A histidine set among isoleucine and valine side chains marks the binding site on RNA polymerase subunit sigma-24 from Bacteroidales, offering a hydrogen bond amid nonpolar surroundings. All structures and binding outcomes described here are computed, not measured.

Target sequence: MESKEFRKRIIPLGQKLFRYASGLLHDSQEAEDVVQDIFIKLWNMRDRIEEVKNLDAFTFRMTRNLCLDKIKARRIRFFGDPGEAGVPEPEVYERNPEEQTELKDTISKIHGIINNLPEQQKSIIHLRDVEEYSYEEISEMMGMEINAVRVTLSRARRTVREMLSKIHQPWKI

Starting minibinder, 75 residues: MSLREKIREEIRKLYGLHFNKEYLKFAIKQKDWINDDDDDDDSRKVKRRWKKNLKQLEEQIKKVEKILEELLDKE

This is the structural model for those sequences.
């Protein structure tokens, strides 16, 4: 198996996998760990990668399953706080402090809205509206019928839009 | 810090910045798509703030990309 072909095929997925894992875990360190685990798994099966008909769907399924296992482990132990940890850290030493605070506040509010979605809605809205996968691709990735994907997306969009409309009053938060 | 560690750190920053950028873009699209009956003053101010924040993220991405290019040229 050629490591040049592995790099060309797998490395571009890293950014997409990181965005997805970050959205589910709300912890950039855990998201990096998930992406690294996925790359190790793919490397170990690299002689069989050409047998995979849809590598994006395959890797996405692995990533989702690993993230769900981590989330389930957290929920079994303790339901406390939605983690703030899914938000990538702003750079502490590069500063116009007022602009950094405003940007950080905006980002935190948007990620908070996504955090409130059930996992299936979160996954589908991310895959469709952020990563722009087709309905057919999402159906394969999620193991869901296309009509179920459409219904779930409609519900997710409605919830997000309702919560975004509340941001027009920032001092109440 | 070694050159390789510096390169790795800048790539990590770039991933985080793009994550924030993509979700901010998504949020702007959702407010535009709703086409609320009235783009009242509050809604317009929020949209302008988010577009400003998006520009700030794009500027930060460019800075990180430039630093990364300089580090890669040293290798």
């Amino acid at each position: 198996m050629e490591s040049k072909e592995f790099r060309k095929r797998i490395i571009p997925l890293g950014q997409k996998l990181f965005r997805y894992a970050s959205g589910l875990l709300h912890d950039s360190q855990e998201a990096e760990d998930v992406v690294q685990d996925i790359f190790i798994k793919l490397w170990n099966m690299r002689d069989r990668i050409e047998e995979v008909k849809n590598l994006d769907a395959f890797t996405f399924r692995m990533t989702r399953n690993l993230c769900l296992d981590k989330i389930k482990a957290r929920r079994i132990r303790f339901f406390g706080d939605p983690g703030e940890a899914g938000v990538p850290e702003p750079e502490v030493y590069e500063r116009n402090p007022e602009e950094q605070t405003e940007l950080k506040d905006t980002i935190s509010k948007i990620h908070g809205i996504i955090n409130n979605l059930p996992e299936q809605q979160k996954s589908i809205i991310h895959l469709r509206d952020v990563e722009e996968y087709s309905y057919e691709e999402i159906s394969e990735m999620m193991g869901m019928e296309i009509n179920a994907v459409r219904v779930t997306l409609s519900r997710a969009r409605r919830t997000v839009r309702e919560m975004l409309s509340k941001i027009h009053q920032p001092w109440k938060i | 810090m070694s050159l390789r560690e510096k390169i790795r750190e800048e790539i990590r920053k770039l991933y985080g910045l793009h994550f924030n950028k993509e979700y901010l873009k998504f949020a702007i699209k959702q407010k535009d798509w709703i086409n609320d009956d009235d783009d009242d003053d509050d809604s317009r101010k929020v949209k302008r703030r988010w577009k400003k924040n998006l520009k700030q993220l794009e500027e930060q991405i460019k800075k990180v990309e430039k630093i990364l290019e300089e580090l890669l040229d040293k290798e």

The binder's first helix presents Y23 to that histidine, target H126. On one side, binder Y15 and F19 lie around target F18 and R19; on the other, binder F26 and Q30 reach target V160 and R161. The second helix covers target L103, T106 and I167. Each trial makes substitutions in the best binder so far, called the reference.

## Trial 1: Three smaller side chains

In this model, R12A, H18Q and L24V appear to leave binding no better or worse. Alanine largely gives up target E32, glutamine remains peripheral, and valine settles against target I110, which leucine only grazes. These effects may cancel or each be small. The starting design remains the reference.

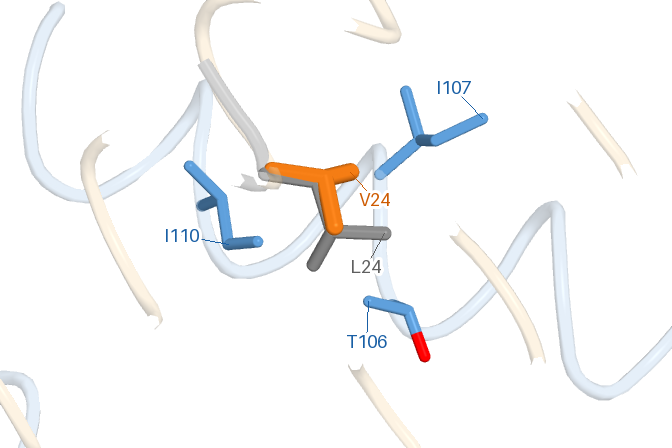
L24V beside target T106, I107 and I110, with the old side chain gray, the new one orange and target residues blue. These views use one predicted model apiece and draw its polar contacts as dashes; some don't hold up in repeat predictions, and the text doesn't count them.

## Trial 2: Methionine and serine

The Y23M, R49S variant is predicted to associate less readily than the reference. Methionine keeps contact with target I114 but lacks tyrosine's hydrogen bond to target H126. That loss is a plausible cause, since serine still engages target E102.

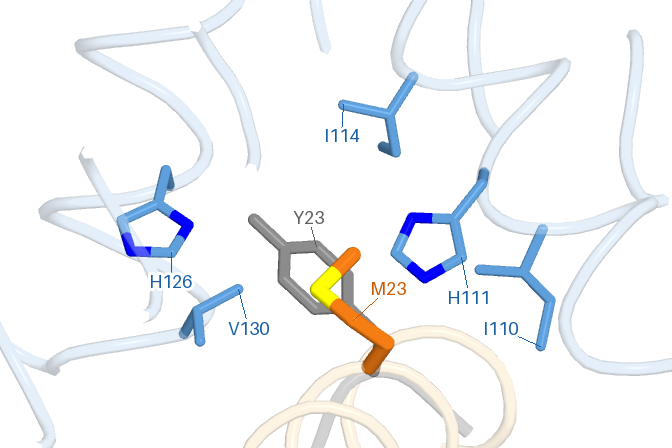
Y23M among target I110, I114, H126 and V130.

## Trial 3: Approaching the loop

The binder with Q30V and W33Q roughly matches the reference in predicted binding and is not retained. Valine replaces a hydrogen bond to target R161 with packing, while loop position 33 lets go of the same arginine. Neither original contact seems indispensable.

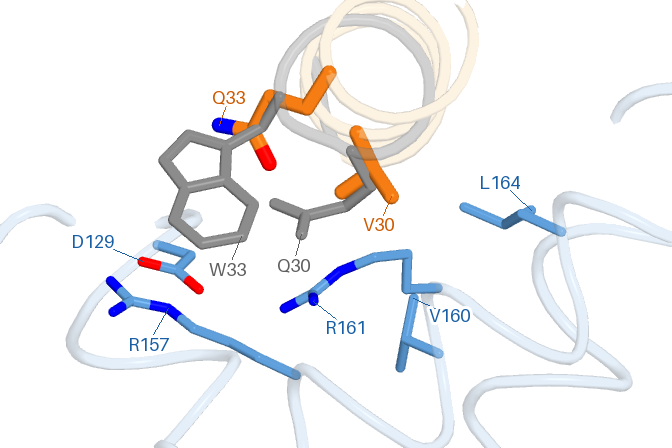
Q30V and W33Q near target R161 and L164.

## Trial 4: A hydroxyl and an imidazole

Against the target, the F19Y, N53H variant is predicted to perform better, and it becomes the reference. Tyrosine keeps phenylalanine's partners and adds target G23. On the second helix, histidine preserves the hydrogen bond to target T106 and also reaches target E102. Either extension could account for the gain.

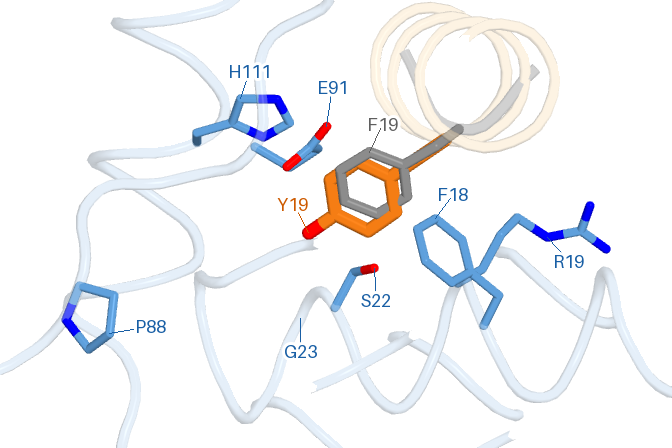
F19Y beside target R19, S22, G23 and H111.

## Trial 5: Along one helical face

With Y23E, A27Q and Q30H, predicted binding gets far worse. The binder cannot be placed reliably, so its new contacts are unknown. Plausibly, glutamate is costly to bury near target I114 and V130, and glutamine crowds alanine's place against target I110 and L164.

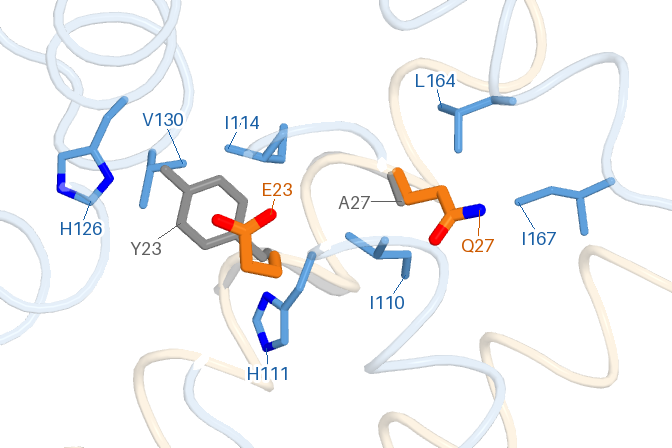
Y23E and A27Q, laid onto the reference pose, near target I110, H126 and L164.

## Trial 6: Two rings become chains

If the binder acquires H18M and F26L, the complex is expected to be less stable. Position 18 only brushes target R19 with either residue. Leucine holds target I125 and D129 but no longer reaches V160, suggesting that phenylalanine fills this pocket more completely.

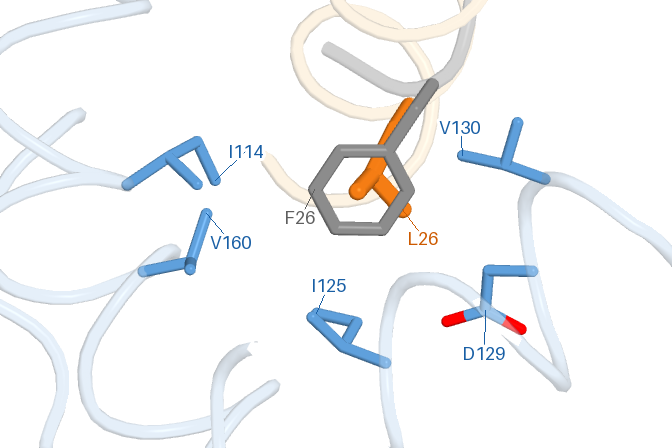
F26L among target I125, D129 and V160.

## Trial 7: Charge in the loop

K31E and L57M appear to leave the modelled binder far worse at binding. Methionine rests on target L103 as leucine does. Glutamate exchanges lysine's hydrogen bond to the target L164 backbone for one to target H168, which binder D42 releases. A carboxylate cannot donate to a backbone carbonyl, which may explain the loss.

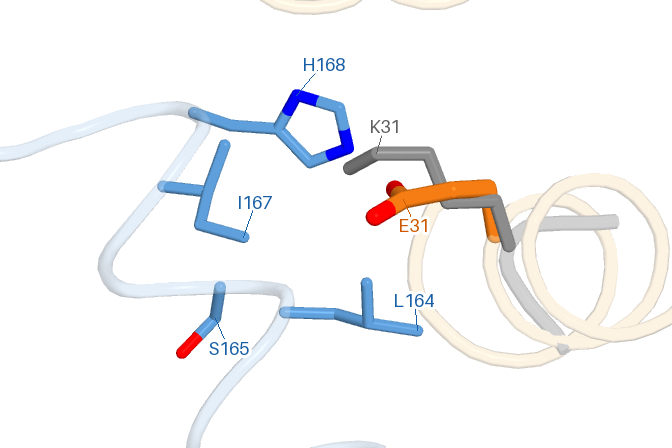
K31E near target L164 and H168.

## Trial 8: Relocating an arginine

The R12N, L17I, Q30R variant is computed to associate less readily than the reference. Asparagine forfeits a salt bridge to target E32, and isoleucine loses a glancing contact with target Y93. The new arginine lacks the hydrogen bond to target R161 and sits near target R157, where repulsion is likely.

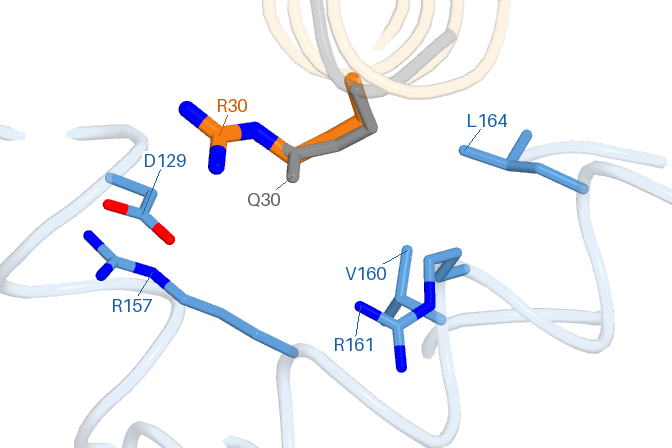
Q30R beside target R157, R161 and L164.

## Trial 9: Serine and leucine

The binder with H18S and R49L is predicted to outbind the reference and takes its place. Serine hydrogen-bonds to target Q15 and R19, where histidine makes only faint contact. Leucine stays against target E102 without arginine's salt bridge. The new hydrogen bonds offer an explanation, although neither substitution is tested alone.

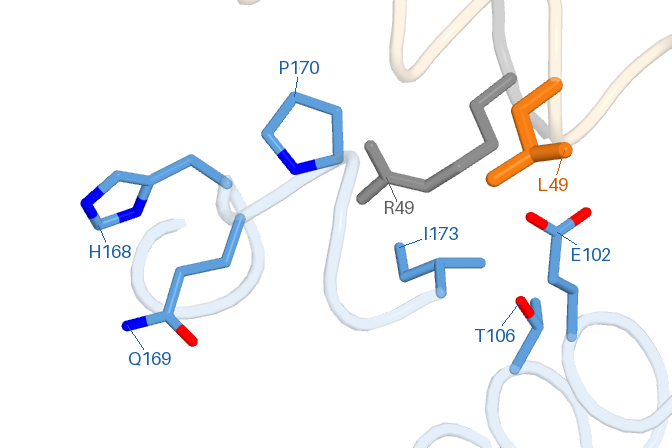
R49L near target E102, Q169 and P170.

## Trial 10: Branching, charge and bulk

The L17I, E22K, H53W variant performs far worse than the reference in the prediction. Isoleucine drops target Y93, and lysine brings positive charge beside target R19. Tryptophan covers target E102, L103 and T106 but lacks histidine's hydrogen bond to the threonine. All three may contribute.

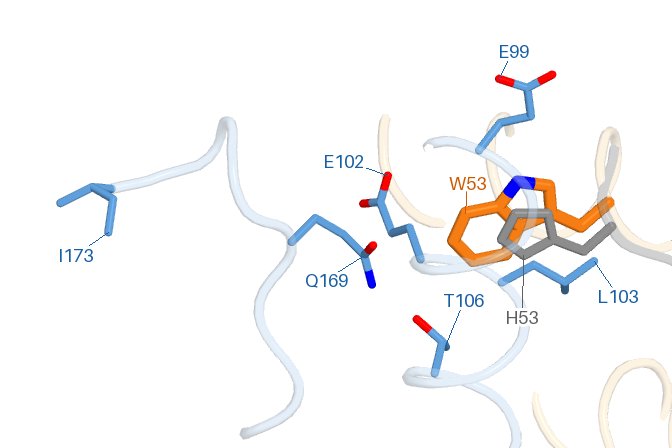
H53W against target E102, L103 and T106.

## Trial 11: Adjacent leucines

With R12L and K13L, predicted binding stays about where it is, and the reference is kept. The salt bridge from position 12 to target E32 disappears, but binder R8 forms one instead, perhaps compensating. Position 13 has no lasting partner either way.

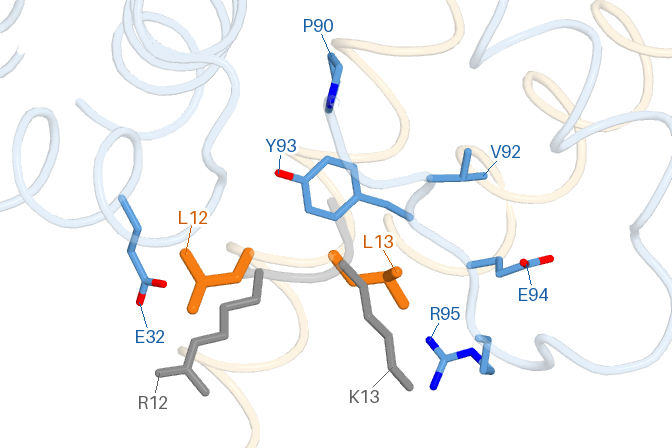
R12L and K13L near target E32 and Y93.

## Trial 12: Short polar side chains

Given F26S and K31N, the complex is expected to be much less stable. Phenylalanine spans target I114, I125, D129, V130 and V160, whereas serine scarcely reaches D129 and V130, probably leaving a cavity. Asparagine also trades lysine's hydrogen bonds to the target backbone for one to target H168.

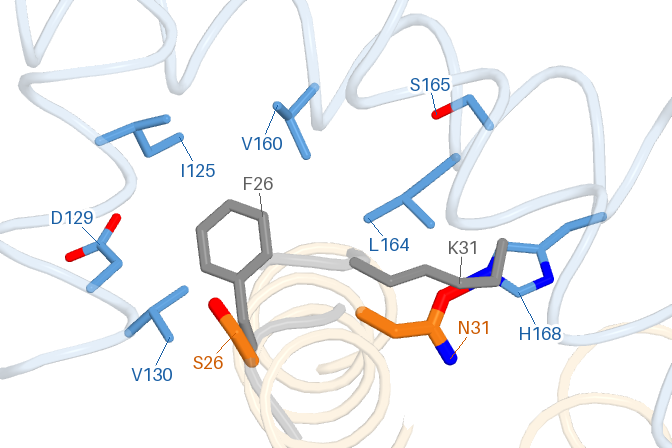
F26S and K31N near target I125, V160, L164 and H168.

## Trial 13: Two rings and a charge

In this model, Y15W, E22K and F26H leave the binder far worse at binding. Tryptophan adds target V35, but lysine again faces target R19, and histidine retains only target I125 and D129. Repulsion and a poorly filled pocket probably outweigh any benefit from the larger ring.

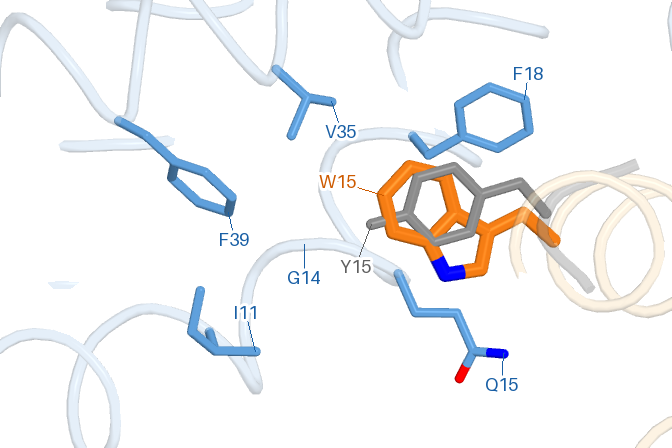
Y15W beside target G14, Q15, F18 and V35.

## Trial 14: Aromatics and an aspartate

The F26W, Q30D, L49Y variant is predicted to associate far less readily. Tryptophan gains target I110 but loses I125, aspartate fails to keep the hydrogen bond to target R161, and tyrosine stays on target E102. Binder K31 also releases target L164, suggesting a disturbed fit where the first helix ends.

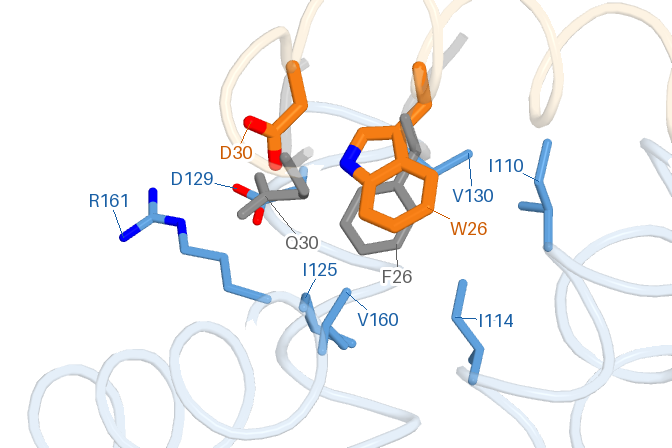
F26W and Q30D near target I110, I125 and R161.

## Trial 15: Substitutions on both helices

The binder with L14Q, E22R and H53Y greatly underperforms the reference in predicted binding. The original residues touch target Q15, R19 and T106, respectively, but no dependable arrangement emerges for the variant. Repulsion from target R19 would be consistent with both E22K trials, though it remains conjecture.

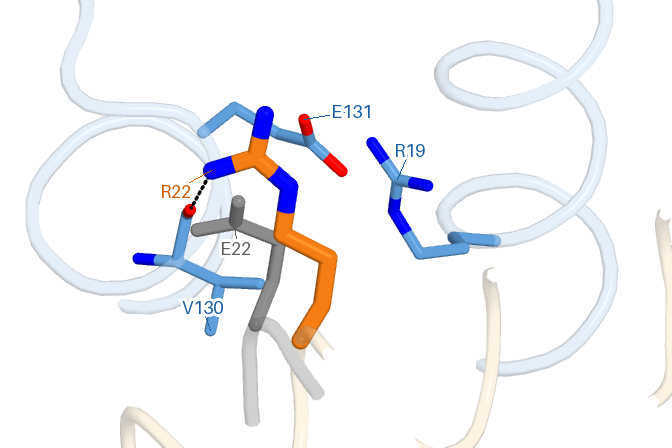
E22R near target R19, V130 and E131.

## Trial 16: Trimming two distant positions

Against the target, the Y15Q, Q30A variant is predicted to perform far worse. Glutamine keeps target F18 but loses G14 and Q15, while alanine's side chain cannot hydrogen-bond to target R161. Since valine is tolerated at position 30 in trial 3, lost packing may matter more than that bond.

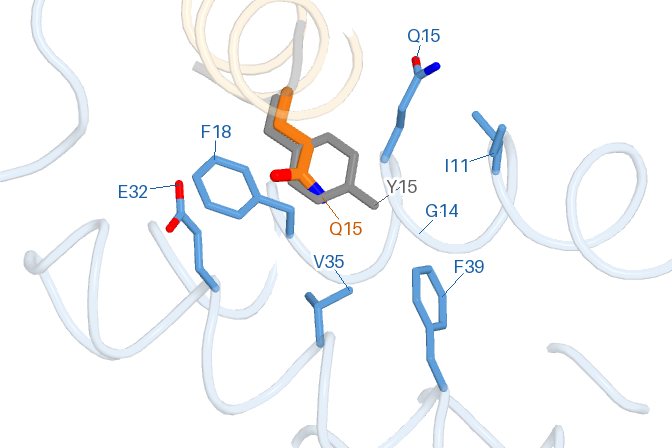
Y15Q beside target G14, Q15 and F18.

## Trial 17: Three aromatic side chains

With Y15F, G16H and D42Y, predicted binding gets better, and all three enter the reference. Phenylalanine extends to target V35 and F39, nonpolar partners suited to a ring without a hydroxyl. Histidine meets target F18 and E91 and hydrogen-bonds to target E32, where glycine offers almost nothing. Tyrosine engages target K172 and the Q169 backbone from a previously idle position. Their contributions cannot be separated.

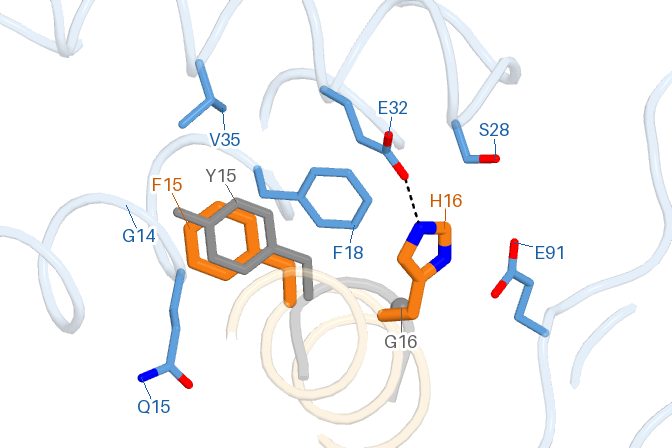
Y15F and G16H among target F18, E32, V35 and E91.

## Trial 18: A tyrosine and two lysines

If the binder acquires I11Y, Q30K and H53K, the complex is expected to be far less stable. Tyrosine keeps contact with target I11, but binder K30 lacks the hydrogen bond to target R161, and binder K53 retains only target L103. The binder also shifts on the target, obscuring individual effects.

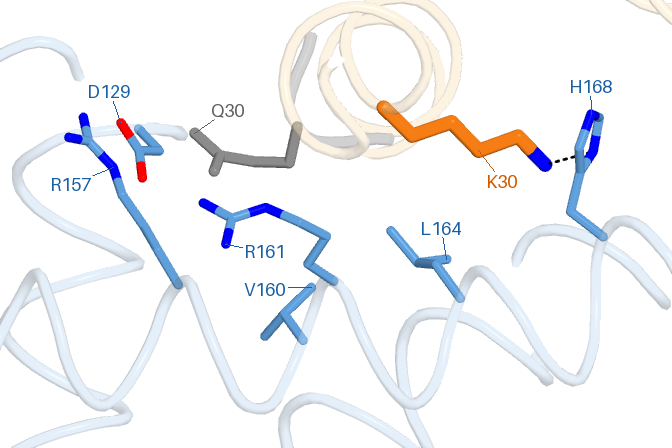
Q30K near target R157, R161 and L164.

## The resulting design

The best design comes from trial 17. It carries Y15F, G16H, H18S, F19Y, D42Y, R49L and N53H, and is predicted to bind far better than the starting design.

Final sequence: MSLREKIREEIRKLFHLSYNKEYLKFAIKQKDWINDDDDDDYSRKVKRLWKKHLKQLEEQIKKVEKILEELLDKE

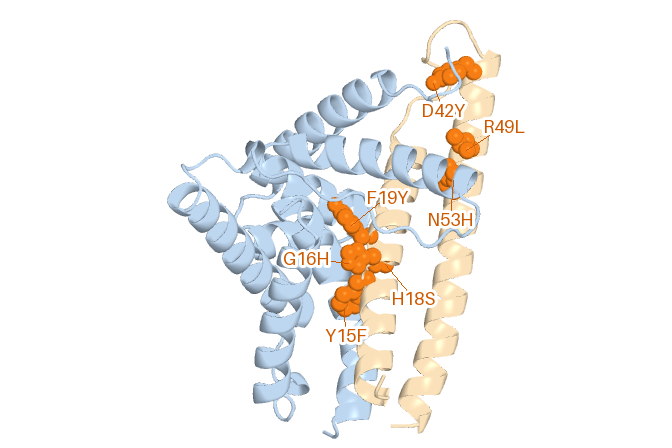
The final complex, with the target pale blue, the binder pale orange and side chains that differ from the start as orange spheres.

## What the target favors

Because substitutions come in groups, preferences at single positions are inferred. The predictions favor an aromatic stripe on the binder's first helix: F15 against target F18, V35 and F39; Y19 by target S22 and H111; Y23 hydrogen-bonded to target H126; and F26 between target I125 and V160. Alongside it, they favor a small residue at 27 and hydrogen-bonding side chains at 16 and 18, with glutamine or possibly valine at 30 and lysine at 31.

On the second helix, the favored design places Y42 by target Q169, leucine at 49, the unvaried W50 against target L164 and I167, and H53 over target L103 and T106.

The predictions disfavor positive charge at binder positions 22 and 30, which face target arginines, and loss of the ring at 15 or 23. They also argue against replacing binder F26, K31 or H53, since every variant that does so fares worse.